The starting design was a 90-residue helical minibinder, modelled with its second and third helices lying against the bacterial competence protein TfoX. The structures and outcomes described here all came from computer prediction, and none was measured in an experiment.

The target sequence, which may be one domain of the protein, was: MGKKGAKLTPQADDMAVEIVNSLSSVGDVSSRKMFGGYGIFESGSMFALIDSAGQVFFKADDSNLAQFEAAGSEKHVRMPYYAVPANVLEDVDAVREWATTSIEIAHSSK

The starting binder sequence was: SKEKERRREKLKKKLRRVLKKFEKEMNEEEREIARKIVKDIMDVLPEISSESAVDDPLNWLLSLYGEDEILKELIYELLGLVKKYIRENQ

The predicted pose of the binder on its target:
Amino acid sequence: MGKKGAKLTPQADDMAVEIVNSLSSVGDVSSRKMFGGYGIFESGSMFALIDSAGQVFFKADDSNLAQFEAAGSEKHVRMPYYAVPANVLEDVDAVREWATTSIEIAHSSK
Amino acid sequence: SKEKERRREKLKKKLRRVLKKFEKEMNEEEREIARKIVKDIMDVLPEISSESAVDDPLNWLLSLYGEDEILKELIYELLGLVKKYIRENQ
Repeated sequence: MGKKGAKLTPQADDMAVEIVNSLSSVGDVSSRKMFGGYGIFESGSMFALIDSAGQVFFKADDSNLAQFEAAGSEKHVRMPYYAVPANVLEDVDAVREWATTSIEIAHSSK
Repeated sequence: SKEKERRREKLKKKLRRVLKKFEKEMNEEEREIARKIVKDIMDVLPEISSESAVDDPLNWLLSLYGEDEILKELIYELLGLVKKYIRENQ
């Protein structure tokens, strides 16, 4: 009895493929295997990461932090990256909307 | 361009040299981690276009290995070289 319920716990490899596919319409999105997981880039800037357990984090600043806090999202240790809620990951329109903001944040720190 | 690839290859050689220097001070578990770190940094170089794009990989590595002092020193030295390379080629 294998369970893959509503939780997003696939291996990091599977999650990286899904994230790039879901987000290909919002930019020049690519993934790079690194540090046991994946860095997710748009036009040369990292805006998301997937850790070794397959958990997805998006970059945040003051403009989008409140939505992560309202969802109870974990901060990735010392990085300005917060866990993307499962209900957002399951909704392709929502994940694209949240990613668009994180991409803008990633490019604003040039 | 061919010049960008040549500059990246020169940086990769410097990163490998730093790895070999640090391996002498490491146990085998640390050497395995260090080799993987250097390979991952070299593979991501085409994606990194600014000094600020180096800070996220740096902080990610520190979150994973920052309590191991020799790996921490290696991480800072490797990404210091990457930042210098980006400054010189912007």

Residues belong to the binder unless marked as the target's. Asp40, Ile41, Pro57, Trp60, Leu61 and Leu64 gathered around target Phe35, which sat in a loop beside target Met34. Glu47 formed a salt bridge with target Arg32, and Asp56 formed another with target Lys59. Each variant was made from, and compared with, the baseline, meaning the best design up to that point.

The first variant, p.Ile48Phe + p.Asn59Leu, was predicted to be advantageous and became the baseline. In helix 3, Asn59 had only grazed target Arg78 and Met79, whereas leucine packed against that methionine, a natural pairing of nonpolar side chains. Loop residue 48 went from brushing target Gly44 to having no stable contact. Leucine seemed the likelier contributor, but the mutations were not tested separately.

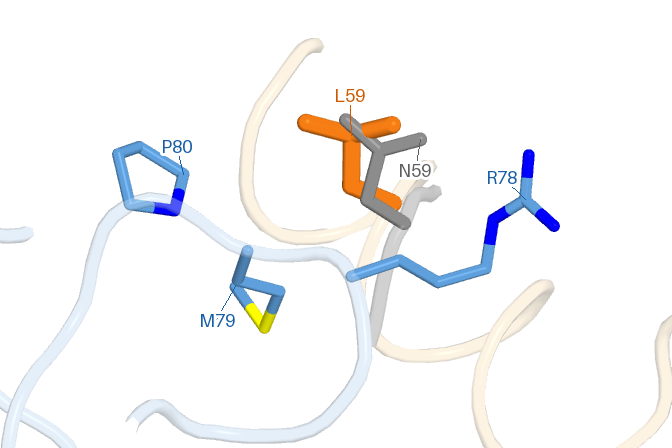
The p.Asn59Leu site, with the old side chain gray, the new one orange, and target Arg78, Met79 and Pro80 blue. Throughout, dashed lines are the polar contacts of just the one model drawn; some don't hold up in repeat predictions, and the text doesn't count them.

Predicted binding was much weaker with p.Phe48Val, which was discarded. Neither side chain held a steady contact with the target, so position 48 itself offered no explanation. Elsewhere, Val44 left target Met34 and Glu47 left target Phe41, while Pro57 gained target Met46, suggesting that the loop change had shifted the flanking helices.

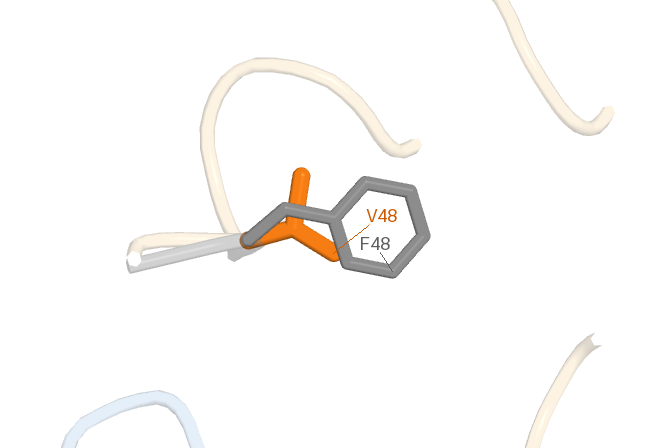
The p.Phe48Val site, with no target residue near enough to be drawn.

The mutation p.Ser49Gly was predicted to boost binding and was carried forward. Serine had lightly touched target Ser43 and Gly44, but glycine made a backbone-to-backbone hydrogen bond with the latter. Lacking a side chain, glycine can adopt unusual backbone angles and approach closely, which may have helped the loop settle. The gain came despite Ser63 losing its packing against target Val77.

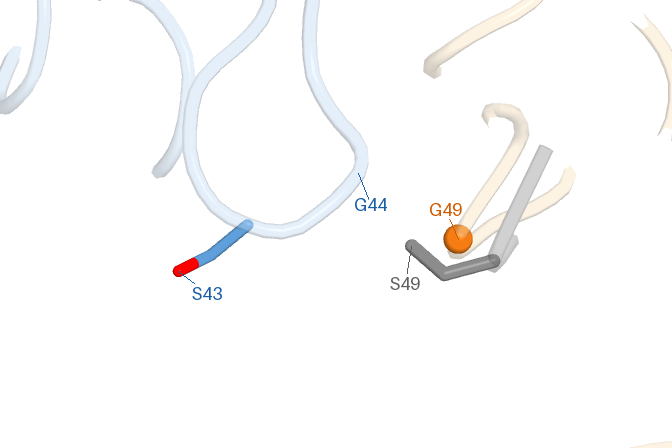
The p.Ser49Gly site beside target Ser43 and Gly44.

In helix 2, p.Asp43Gly was predicted to be tolerated, without benefit, and the baseline stayed. A marginal contact with target Arg32 became a hydrogen bond from the binder's backbone. Any gain may have been offset by glycine's poor helix-forming tendency or by removing a negative charge near the arginine.

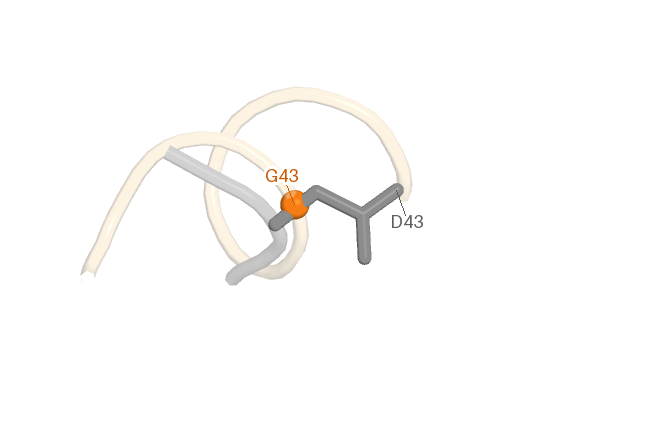
The p.Asp43Gly site, where no target residue lay within drawing distance.

By the model, p.Phe48Val + p.Pro57Met + p.Leu74Phe was more likely to bind, and all three mutations entered the baseline. Pro57 had been resting on target Met34 and Met46, while the longer, flexible methionine lay against target Met34 and Phe35. Phe48, which by now packed against target Phe41, gave way to a valine that only skimmed target Phe41 and Gly44. Position 74, in helix 4, had no stable target contact either way.

Ser50 also gained hydrogen bonds to the backbone of target Gly44 and to target Ser45, while Ser63 lost contact with target Arg78. The new packing and loop bonds were plausible reasons for the improvement, though no single mutation could be credited. Val48, predicted to be so damaging earlier, was accommodated here, a reminder that a mutation's effect can depend on its neighbours.

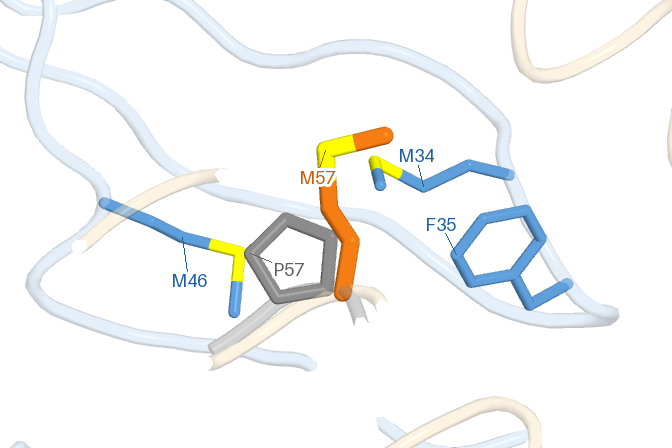
The p.Pro57Met site with target Met34, Phe35 and Met46.

The variant p.Glu29Lys + p.Ile33Ala + p.Leu59Asn left predicted binding about the same and was not kept. In helix 2, position 29 lost its faint contacts with the target's N-terminus, and alanine gave up Ile33's packing on target Lys3 and Lys4. Position 59 moved from target Met79 to target Arg78. Leu62 and Ser63 also met that arginine, Ser63 leaving target Val77, and Asp56 picked up target Met79. Gains and losses may have cancelled.

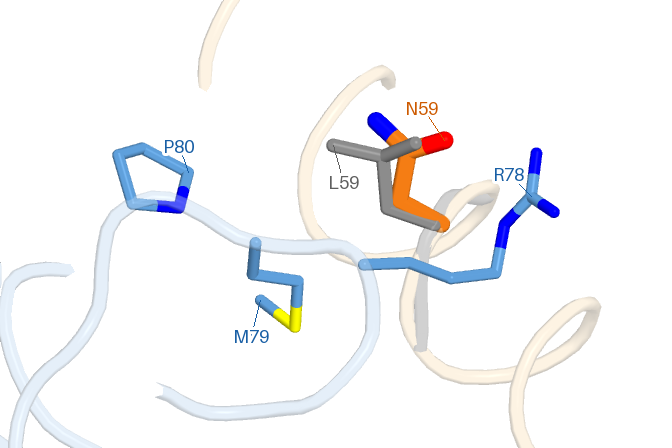
The p.Leu59Asn site facing target Arg78, Met79 and Pro80.

The combination p.Asp56His + p.Met57Glu + p.Leu61Ile was predicted to be severely damaging and was rejected. The model could not place this binder with confidence, so only the old contacts offered clues. Asp56 had bonded to target Lys59 and Tyr81, Met57 had covered target Met34 and Phe35, and Leu61 had touched the same phenylalanine. Losing a salt bridge and pressing a charge onto a nonpolar patch could both be costly, but their shares could not be separated.

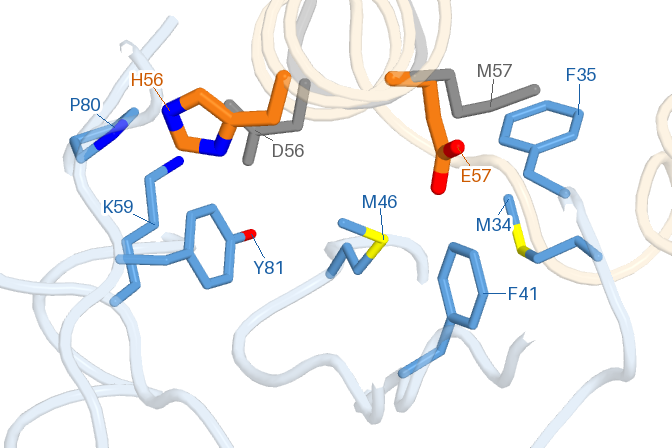
The mutations p.Asp56His + p.Met57Glu, laid onto the earlier design's pose, with target Met34, Phe35, Phe41, Met46, Lys59, Pro80 and Tyr81.

With p.Ile33Leu + p.Asp56Tyr, the design was far less likely to bind, by the model, and the baseline held. Leu33 did not keep the packing on target Lys3 and Lys4. Tyr56 lay against target Met79 and Pro80, giving up aspartate's salt bridge to target Lys59 and hydrogen bond to target Tyr81. Val44 also lost target Met34, and Ser50 lost its bonds to target Gly44. From this pair alone, either mutation could have been responsible.

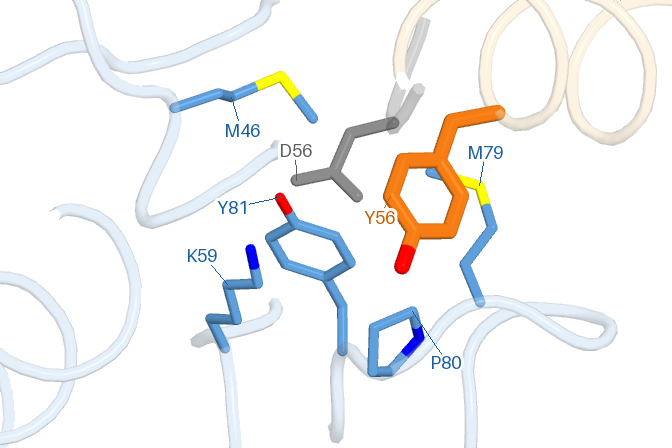
The p.Asp56Tyr site among target Met46, Lys59, Met79, Pro80 and Tyr81.

Back in the loop, p.Gly49Ala was predicted to be neutral, so glycine stayed. Alanine preserved the backbone hydrogen bond to target Gly44 and added packing there, while Val48 settled against target Phe41. There was evidently room for a methyl group, so the bond did not require glycine's special flexibility.

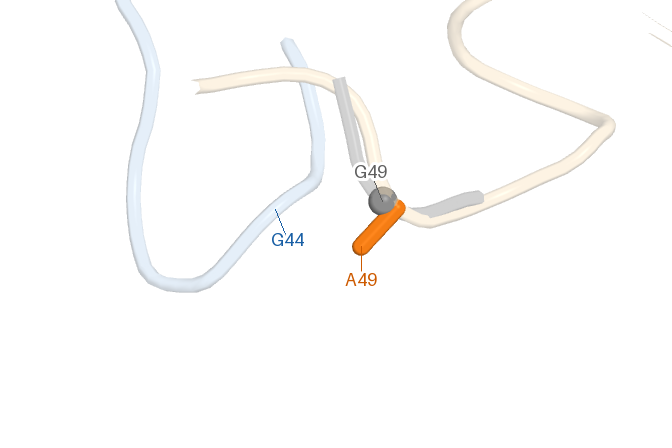
The p.Gly49Ala site next to target Gly44.

Predicted binding hardly changed with p.Met57Ile + p.Lys72Ala + p.Ile86Val, which was not adopted. Isoleucine covered target Met34 and Phe35 as methionine had, suggesting that another hydrophobic shape could serve, although Trp60 lost target Gly37 and Leu64 lost target Phe35. Positions 72 and 86, in helix 4, made no lasting target contact before or after.

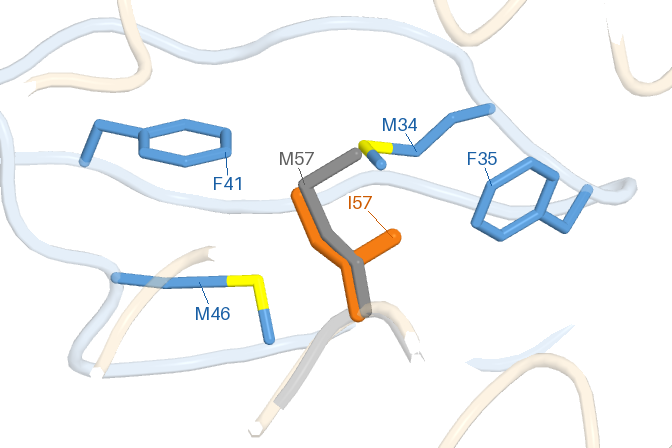
The p.Met57Ile site with target Met34, Phe35, Phe41 and Met46.

On its own, p.Asp56Tyr was predicted to diminish binding sharply and was dropped. The ring packed against target Met79, Pro80 and Tyr81, and Trp60 gained target His76, but the aspartate's salt bridge and hydrogen bond were gone. Once more, Val44 parted from target Met34 and Ser50 lost its bonds to target Gly44. Tyrosine was thus enough to cause a large predicted loss without Leu33. Its packing apparently could not replace a charge pair, and its bulk may have disturbed the wider fit.

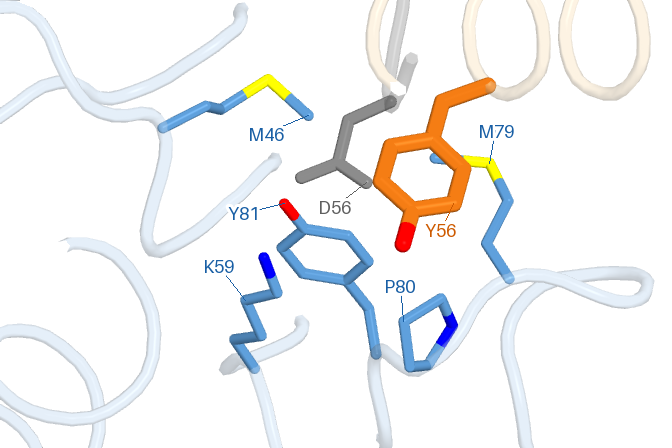
The single mutation p.Asp56Tyr, with target Met46, Lys59, Met79, Pro80 and Tyr81.

At the binder's C-terminus, p.Gln90Glu was predicted to be tolerated but did not displace the baseline. Neither residue engaged the target steadily, so the added negative charge had no regular partner.

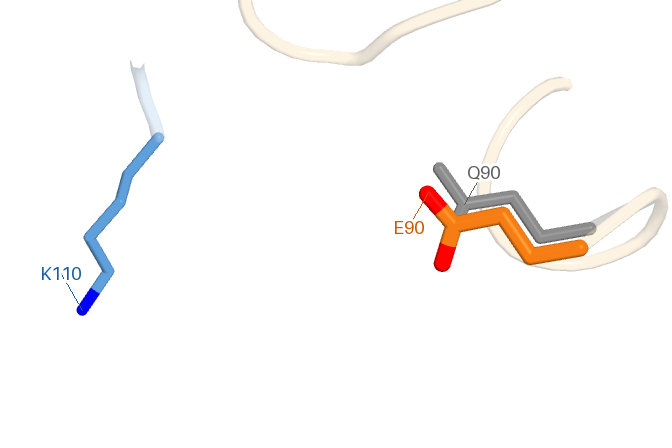
The p.Gln90Glu site and target Lys110.

The variant p.Leu59Tyr + p.Tyr65Arg + p.Glu67Gln was about as likely to bind as the baseline, by the model, and was set aside. Tyr59 leaned on target Arg78 instead of target Met79. Position 65 lost its packing on target Gly5, loop position 67 lost a glancing contact with target Lys3, and Trp60 lost target Gly37. Contacts near the target's N-terminus again appeared dispensable.

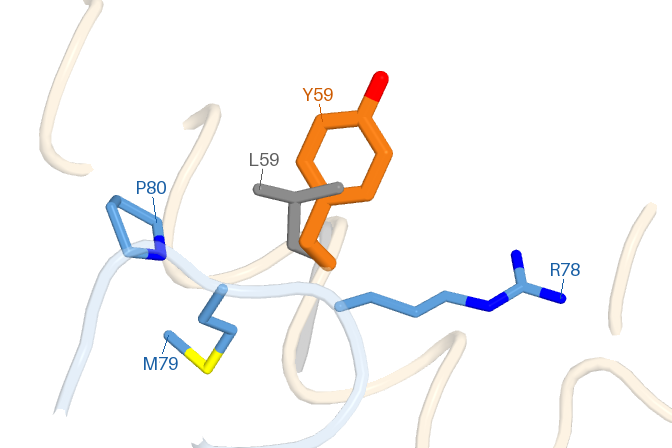
The p.Leu59Tyr site alongside target Arg78, Met79 and Pro80.

The charge reversal p.Glu29Arg made no appreciable difference to predicted binding and was not retained. Glutamate had only brushed target Met1, Gly2 and Lys4, and arginine found no stable contact, consistent with a position at the fringe of the interface.

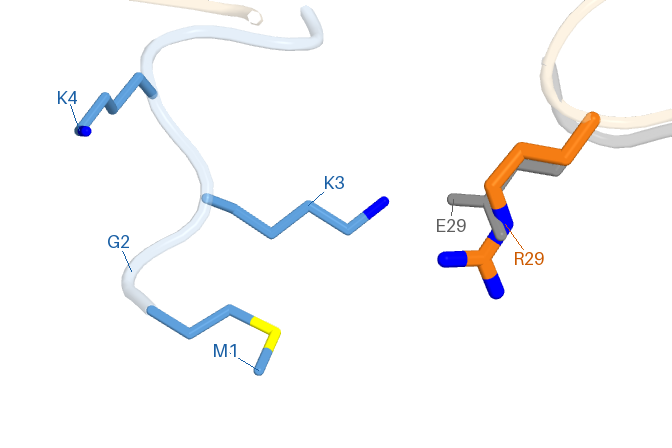
The p.Glu29Arg site near target Met1, Gly2, Lys3 and Lys4.

Together, p.Ile41Leu + p.Glu47Asp + p.Glu67Met were predicted to be neutral, leaving the baseline in place. Leu41 still packed against target Phe35. Though shorter than glutamate, Asp47 kept the salt bridge to target Arg32, the hydrogen bond to target Ser30 and the packing on target Arg32 and Phe41. Preserved chemistry probably explained the tolerance. Met67 lost the slight touch on target Lys3, Asp43 its backbone bond to target Arg32, and Trp60 its contact with target Gly37, while Val48 gained target Phe41.

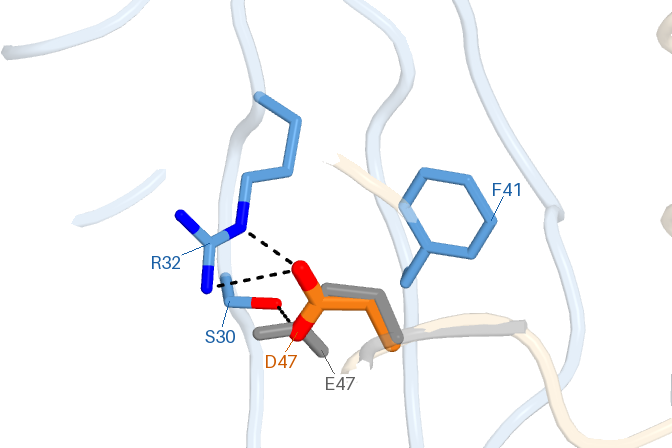
The p.Glu47Asp site with target Ser30, Arg32 and Phe41.

For p.Ile33Met + p.Leu64Val, predicted binding was essentially unchanged, and neither mutation was kept. Met33 held on to target Lys4 but not target Lys3. The smaller Val64 only grazed target Phe35, where leucine had packed, along with target Lys3, Lys4 and Gly5, and Met57 lost target Met34. The hydrophobic cluster seemed able to absorb some loosening.

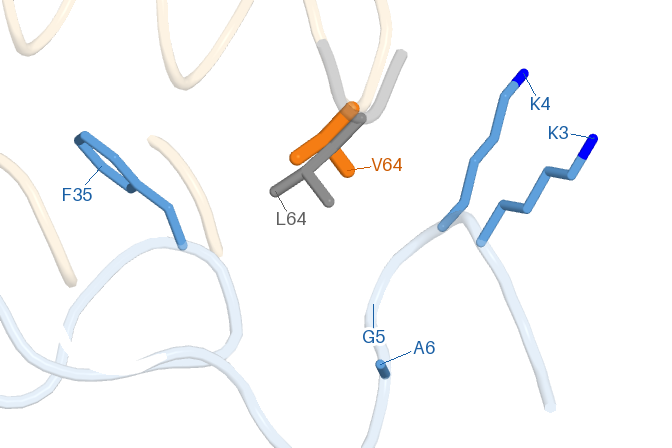
The p.Leu64Val site with target Lys3, Lys4, Gly5, Ala6 and Phe35.

The best design overall was p.Ile48Val + p.Ser49Gly + p.Pro57Met + p.Asn59Leu + p.Leu74Phe relative to the start, and its predicted binding was far stronger than the starting design's.

Its sequence was: SKEKERRREKLKKKLRRVLKKFEKEMNEEEREIARKIVKDIMDVLPEVGSESAVDDMLLWLLSLYGEDEILKEFIYELLGLVKKYIRENQ

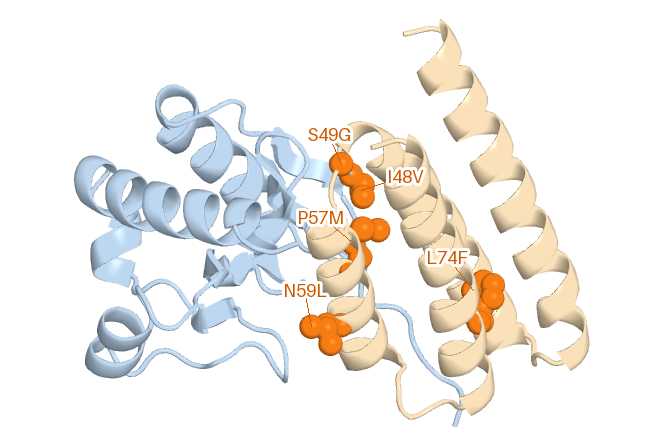
The whole final complex, with the target pale blue, the binder pale orange, and side chains that differ from the start as orange spheres.

The predictions favored a binder that surrounded target Met34 and Phe35 with nonpolar side chains, from positions 41, 44, 57, 60, 61 and 64. Methionine or isoleucine served at 57, and isoleucine or leucine at 41. Trp60 reached broadly across this surface and Asp40 hydrogen-bonded to the backbone of target Phe35, though neither was tested by mutation. Around that core, the favored designs carried aspartate at 56 for target Lys59 and Tyr81, and either acidic residue at 47 for target Ser30 and Arg32. In the loop, glycine or alanine at 49 bonded to target Gly44, with Ser50 adding bonds to target Gly44 and Ser45.

Position 59 accepted varied side chains, position 48 depended on context, and contacts with the target's N-terminus seemed to matter little. The clearest thing to avoid was trading Asp56 for a bulky, uncharged ring. Less certainly, the predictions also argued against a charge at 57, facing the target's hydrophobic loop.